User: The target is a DUF3139 domain-containing protein from Bacillus sp. M6-12: MVTPYAVSYYLNHGNPYHQYMVNKYIPPYIEEQGYTKEDIEMAGYIEPKYLINRDYLHGHYEVVFKDELDITYFYGVEKWNHKVKQFCERDTLRPDGVIDITKGNTKHLEKDCINSMDNRD

The starting binder is a nanobody, numbered sequentially along its chain: QVQLVESGGGSVQAGGSLRLSCAASGVISGIVASGWFRQAPGKQREFVAAISRTGVVTYYADSVKGRFTITRDNAKNTMYLQMDSLKPEDTAVYYCNAKYRSSLGRVDNYWGQGTQVTVSS

Where does it sit?

Advisor: It covers a patch of strands and loops. CDR2 lies by target Glu41, Met42, Glu62, Leu69 and Leu93, framework Phe47 meets the target's Pro95 loop, and CDR3 reaches from target Lys49 across Phe74 to Ile99. The structures and all effects on binding are computed, not measured.

User: With that design as the baseline, what's the binding outcome of Thr54→Phe/Leu104→Val?

Advisor: A predicted reduction. In CDR2, Phe54 keeps target Met42 and adds Val64. In CDR3, Leu104 nestles among target Ile52, His60, Phe74, Phe87, Glu89 and Ser116, whereas valine reaches only Glu89 and Met117. The shorter side chain probably underfills this pocket, though the edits aren't separated.

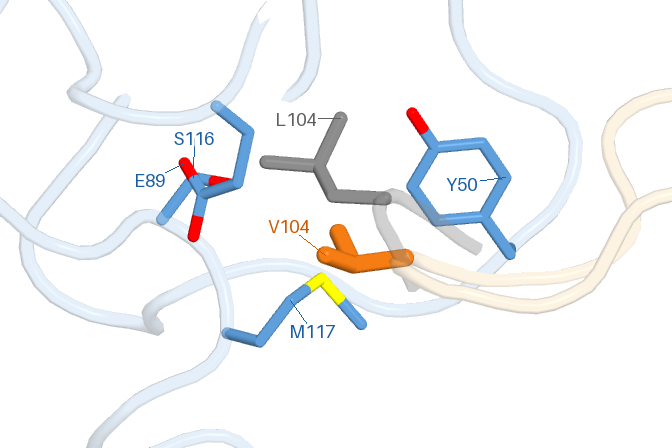
Leu104→Val near target Glu89 and Met117, with the old binder laid onto the new pose, the old side chain gray, the new one orange and target residues blue. Dashes in these pictures mark polar contacts in a single prediction; the description keeps to bonds found in a majority of the models.

User: Tell me whether Tyr59→Phe/Val107→Phe affects binding.

Advisor: It seems to: predicted binding weakens. Phe59, beside CDR2, retains tyrosine's contacts with target Leu93, Arg94 and Pro95. In CDR3, Phe107 adds target Asp91 and Ile101 to Ile99. Binder Arg106 also ends up near target Arg120, so repulsion may offset the extra packing.

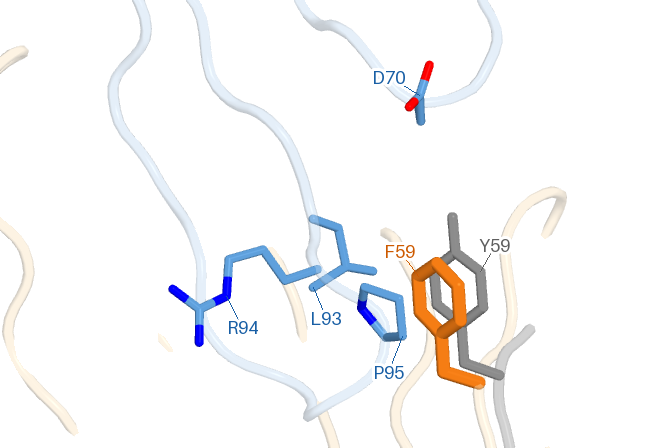
Tyr59→Phe with target Leu93, Arg94 and Pro95.

User: Would Val56→Ile/Ser102→Arg be worth keeping?

Advisor: Not especially; predicted binding barely changes, so the baseline stays. Ile56 in CDR2 meets target Glu41 and Leu69 just as valine does. Arg102 in CDR3 preserves the hydrogen bonds to target Lys49 and Tyr50, which join backbone to backbone and need no particular side chain.

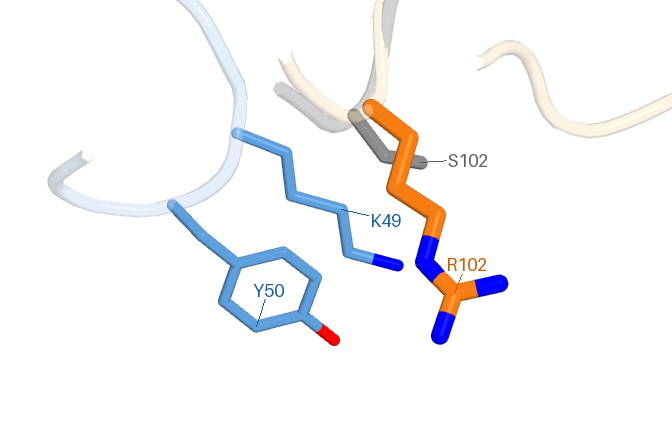
Ser102→Arg with target Lys49 and Tyr50.

User: Would Lys99→Ala/Tyr100→Arg make a stronger or a weaker candidate?

Advisor: Weaker, by prediction. Trimming CDR3's Lys99 keeps target Ile99 but loses Val98, while position 100 only grazes target Lys49 either way. Binder Arg101 also loses target Ile46 and Pro48, and binder Leu104 loses Ile52, suggesting that the loop sits less snugly.

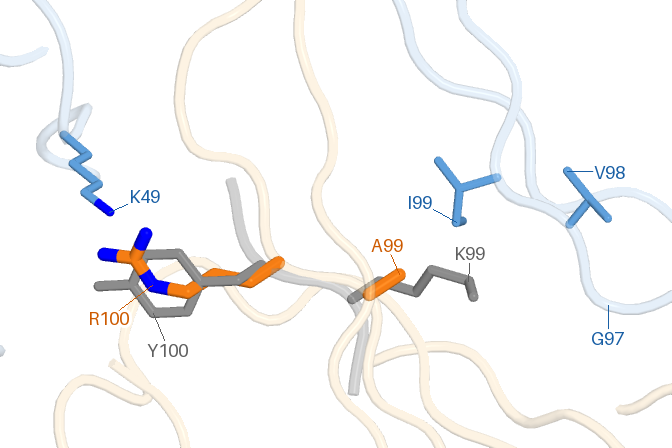
Lys99→Ala/Tyr100→Arg with target Lys49, Val98 and Ile99.

User: Is Tyr59→Ile/Leu104→Lys an improvement over the baseline?

Advisor: No, it's a predicted step backward. Ile59 retains tyrosine's partners, but Lys104 leaves the pocket and merely brushes target Met117 and Arg120. The pose shifts, taking binder Val56 and Val57 off target Leu69. A charge is probably hard to bury where leucine sits.

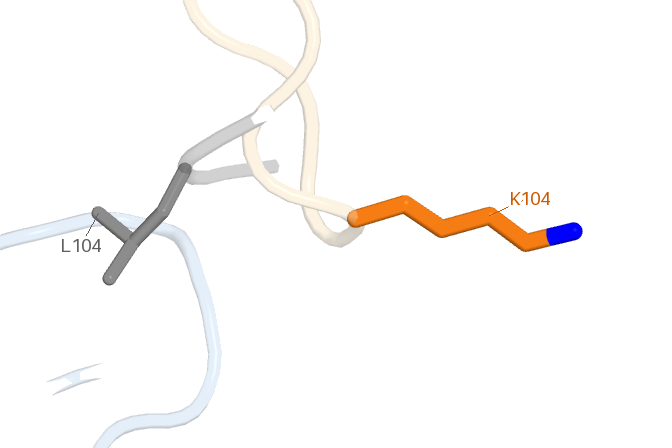
Leu104→Lys, with the old binder laid onto the new pose and no target residue close enough to draw.

User: What does Gly26→Arg/Tyr59→Trp do to binding?

Advisor: It reduces it in the prediction. Gly26 in CDR1 skims target Asn12, and arginine finds no lasting partner. Trp59 still lies against target Leu93, Arg94 and Pro95, so its larger ring adds no partners. These contacts don't explain the drop.

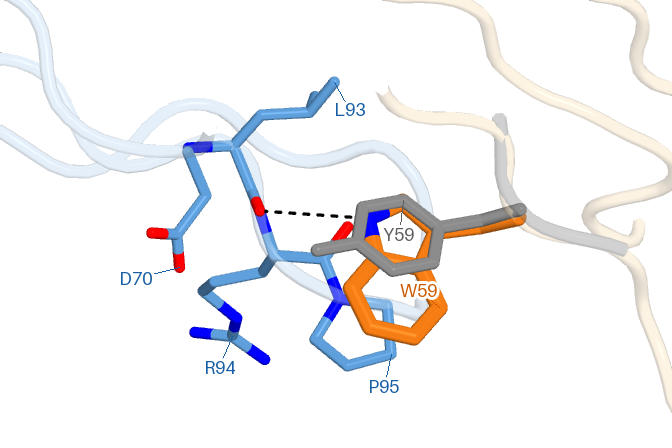
Tyr59→Trp with target Leu93, Arg94 and Pro95.

User: Does Ser52→Val/Leu104→Gln affect binding?

Advisor: It seems to: predicted binding weakens sharply. The binder can't be placed reliably, so there are no new contacts to trust. In the baseline, CDR2's Ser52 only grazes target Leu93, while Leu104 fills the pocket. Putting a polar amide there is a plausible cause, but Val52 may contribute.

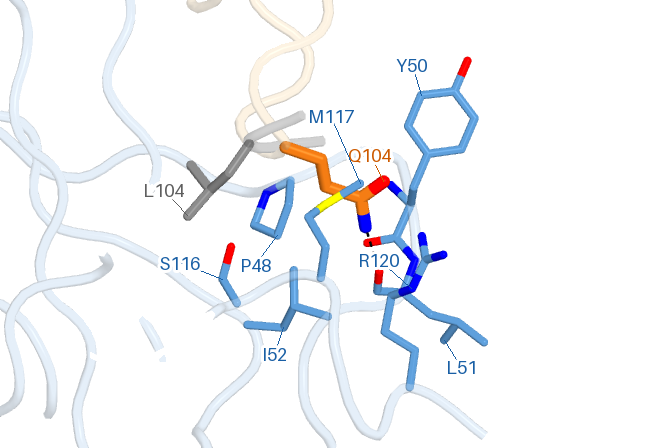
Leu104→Gln with target Tyr50, Ile52, Ser116 and Met117.

User: If Tyr59→Asp/Ser102→Tyr were adopted, would it be worth keeping?

Advisor: No, predicted binding declines steeply. Asp59 keeps target Pro95 and hydrogen-bonds to the backbone of Asp96, but gives up Leu93 and Arg94. Tyr102 retains its backbone bonds and adds packing against target Lys49. The likelier problem is a small, charged residue replacing a ring over nonpolar surface.

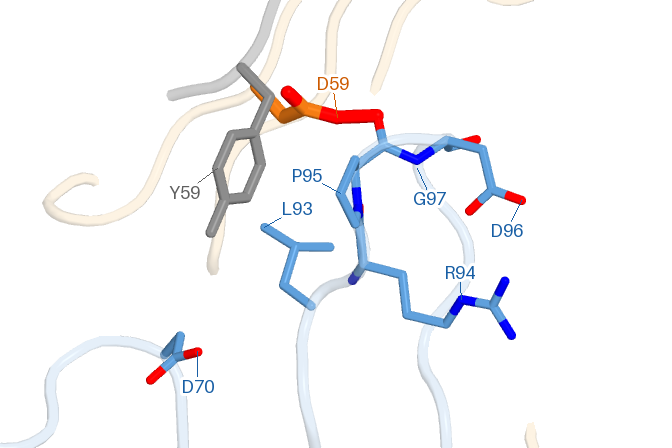
Tyr59→Asp with target Leu93, Pro95 and Asp96.

User: Is the Val27→Leu/Ser103→Tyr mutant a stronger or a weaker candidate?

Advisor: Neither; it's predicted to be equivalent and isn't kept. Leu27 stays against target Leu11, and its CDR1 neighbors gain contacts with target residues 11 to 13. Tyr103 in CDR3 adds target Met117 to Ile52. Meanwhile binder Ala33 loses target Leu93 and binder Leu104 loses Ile52, so gains and losses may cancel.

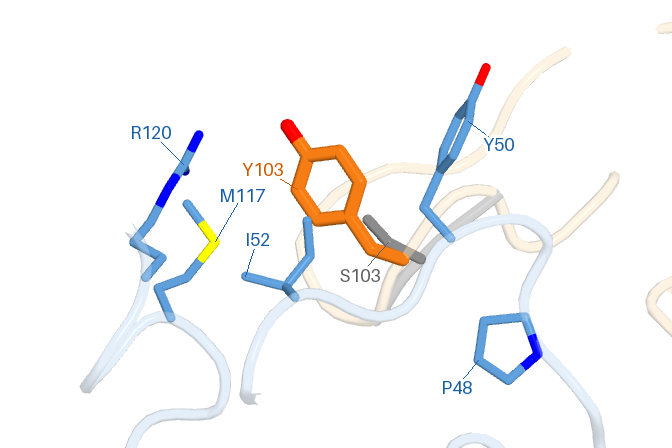
Ser103→Tyr with target Ile52 and Met117.

User: Does Ser52→Asp/Tyr59→Thr improve on the baseline?

Advisor: No, it's predicted to fall behind. Asp52 is as marginal to target Leu93 as serine. Thr59 touches target Pro95 and hydrogen-bonds to its backbone, but loses Leu93 and Arg94. As with aspartate at 59, a polar bond seems a poor trade for that packing.

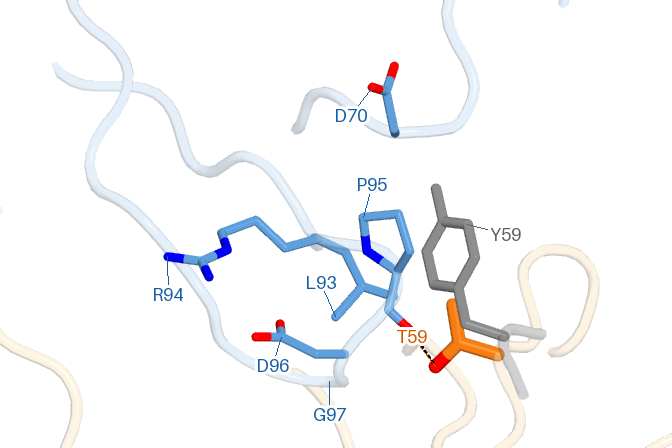
Tyr59→Thr with target Leu93, Arg94 and Pro95.

User: What's the binding outcome of Ser102→Glu/Asp108→Tyr?

Advisor: No meaningful predicted shift, so the starting design remains the baseline. Glu102 keeps the backbone bond to target Lys49 and still rests against Tyr50, though the bond to Tyr50 goes. CDR3 position 108 makes no lasting target contact with either side chain.

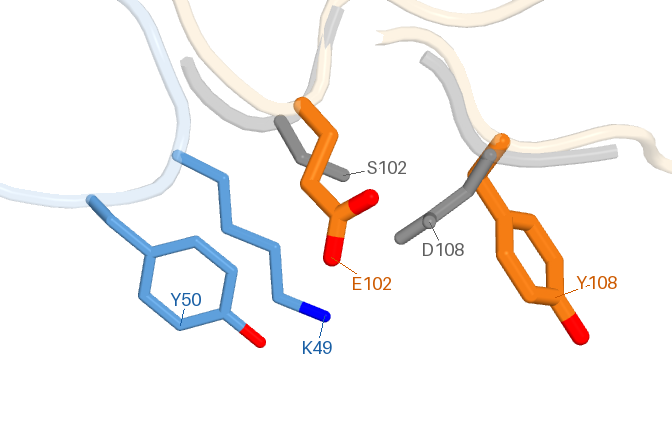
Ser102→Glu/Asp108→Tyr with target Lys49 and Tyr50.

User: Tell me whether Arg53→Lys/Gly105→Ile changes binding.

Advisor: It seems to: predicted binding improves, and this mutant becomes the baseline. Lys53 in CDR2 preserves the salt bridge to target Glu62 and also packs against it. In CDR3, Gly105 scarcely reaches target Ile101, whereas isoleucine meets Ile52, Glu89 and Met117, taking over Ile52 from binder Leu104. Covering that surface plausibly helps, though the edits share the credit.

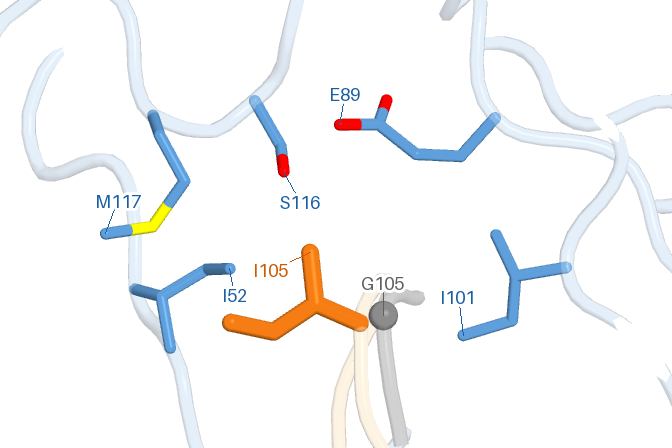
Gly105→Ile with target Ile52, Glu89 and Met117.

User: Would Arg101→Glu/Ser103→His be worth adopting?

Advisor: No, predicted binding declines. CDR3's Arg101 lies along target Ile46, Pro48 and Phe74 and forms a salt bridge with Asp91. Glutamate loses Ile46 and puts a negative charge beside that aspartate. The repulsion probably outweighs its gain of a backbone bond to target Lys49 and His103's closer contact with target Tyr50 and Ile52.

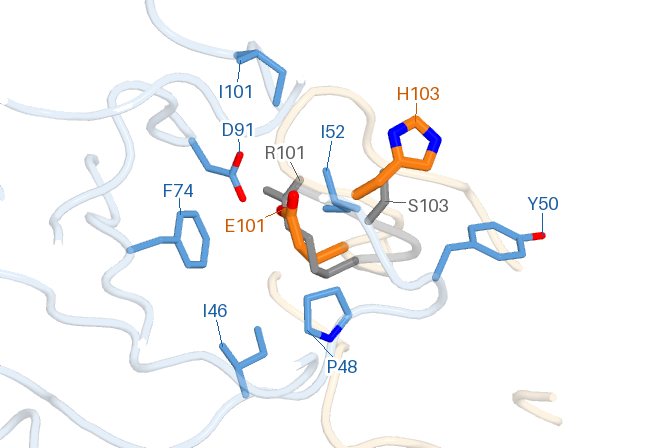
Arg101→Glu/Ser103→His with target Tyr50, Ile52, Phe74 and Asp91.

User: Would Tyr59→Leu/Arg101→Lys be stronger or weaker?

Advisor: Stronger, by prediction, so both edits enter the baseline. Lys101 keeps the salt bridge and target Ile46 and Phe74, trading Pro48 for packing against Asp91 itself. Leu59 holds target Leu93 and Pro95 but loses Arg94. Lysine may fit its site better, though the contacts don't clearly explain the gain.

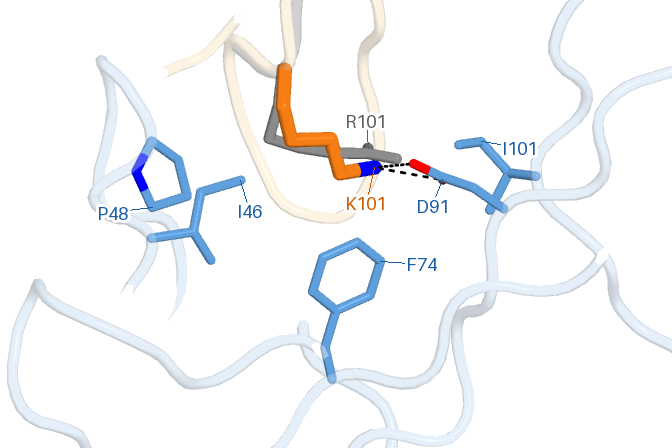
Arg101→Lys with target Ile46, Phe74 and Asp91.

User: Is Gly30→Leu/Leu59→Tyr an improvement over the baseline?

Advisor: Yes, a predicted improvement, and it becomes the new baseline. Gly30 in CDR1 has no steady partner, while leucine reaches target Ile46, Glu47 and Pro48. Tyr59 regains target Arg94, and binder Val32 and Ala33 recover target Ile99 and Leu93, respectively. Either the new patch or the restored ring could be responsible.

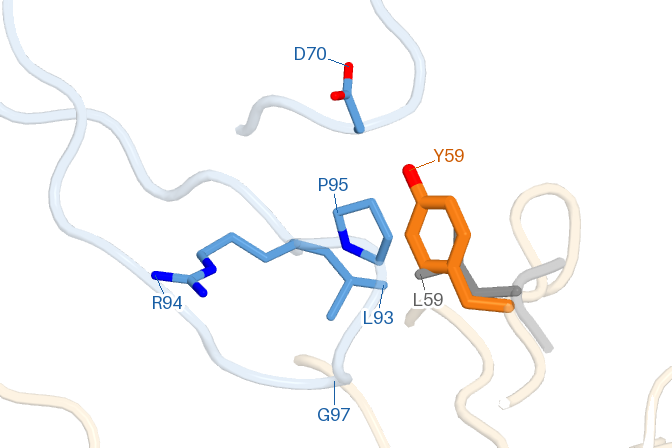
Leu59→Tyr with target Leu93, Arg94 and Pro95.

User: What's the outcome of Val57→Gly/Lys101→Arg?

Advisor: A predicted reduction in binding. Glycine removes CDR2 position 57's contact with target Leu69 and may loosen the loop. Arg101 keeps the bridge to target Asp91 but exchanges Ile46 for Pro48. The result fits a preference for lysine, although losing valine could account for it alone.

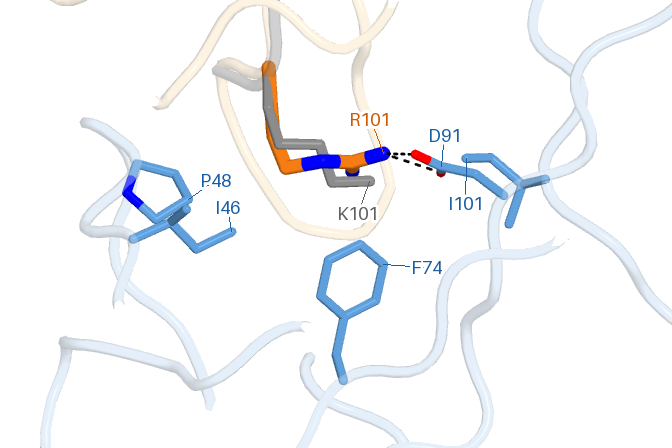
Lys101→Arg with target Ile46, Pro48, Phe74 and Asp91.

User: Does Leu104→Arg/Ile105→Phe affect binding?

Advisor: It seems to: predicted binding weakens. Arg104 hydrogen-bonds to target His60 and Ser116 and touches Ile52 and Phe87, but loses Phe74. Phe105 keeps target Ile52 and swaps Glu89 for Met117. Losing Phe74 recurs in the valine and lysine mutants at 104, and the polar bonds apparently don't compensate.

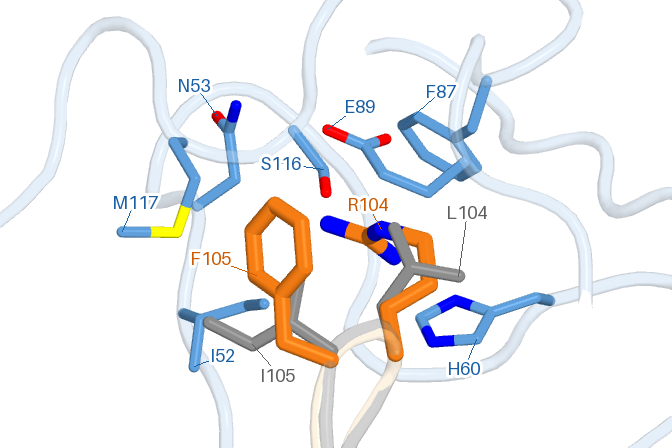
Leu104→Arg/Ile105→Phe with target Ile52, His60, Phe87 and Ser116.

User: Would Val56→Leu/Ser102→Thr be worth keeping?

Advisor: Not especially; predicted binding is about level, and the baseline stands. Leu56 still meets target Glu41 and Leu69, and Thr102 keeps both backbone bonds to target Lys49 and Tyr50. Binder Lys101 loses target Ile46 with little apparent cost.

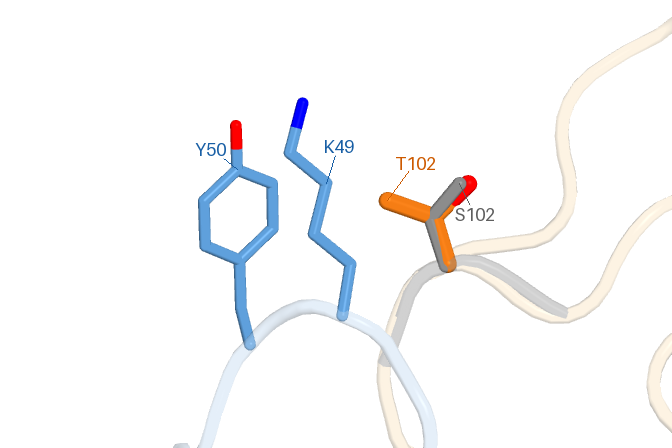
Ser102→Thr with target Lys49 and Tyr50.

User: Which design is best overall?

Advisor: The one carrying Gly30→Leu/Arg53→Lys/Arg101→Lys/Gly105→Ile, with position 59 back at tyrosine. It's predicted to bind far better than the start, with a confidently modelled interface.

Its sequence is: QVQLVESGGGSVQAGGSLRLSCAASGVISLIVASGWFRQAPGKQREFVAAISKTGVVTYYADSVKGRFTITRDNAKNTMYLQMDSLKPEDTAVYYCNAKYKSSLIRVDNYWGQGTQVTVSS

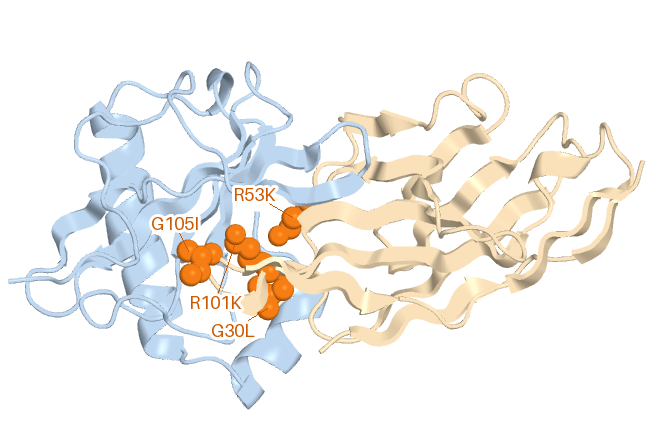
The whole final complex, with the target pale blue, the binder pale orange and side chains that differ from the start as orange spheres.

User: What does this target want from a binder?

Advisor: The predictions favor nonpolar packing alongside two salt bridges, though paired edits leave individual contributions uncertain. They favor binder Leu104 against target Phe74 and Phe87, Ile105 against target Ile52, and Leu30 over target Ile46 to Pro48. Tyr59 suits target Leu93 to Pro95, although leucine also appears workable. Lysines at binder 53 and 101 pair with target Glu62 and Asp91.

Binder position 56 accepts valine, isoleucine or leucine. Position 102 bonds through its backbone and tolerates serine, threonine, arginine or glutamate.

The predictions argue against shortening Leu104 or making it polar or charged, against small polar residues at 59 or an acid at 101, and against trimming Val57 or Lys99.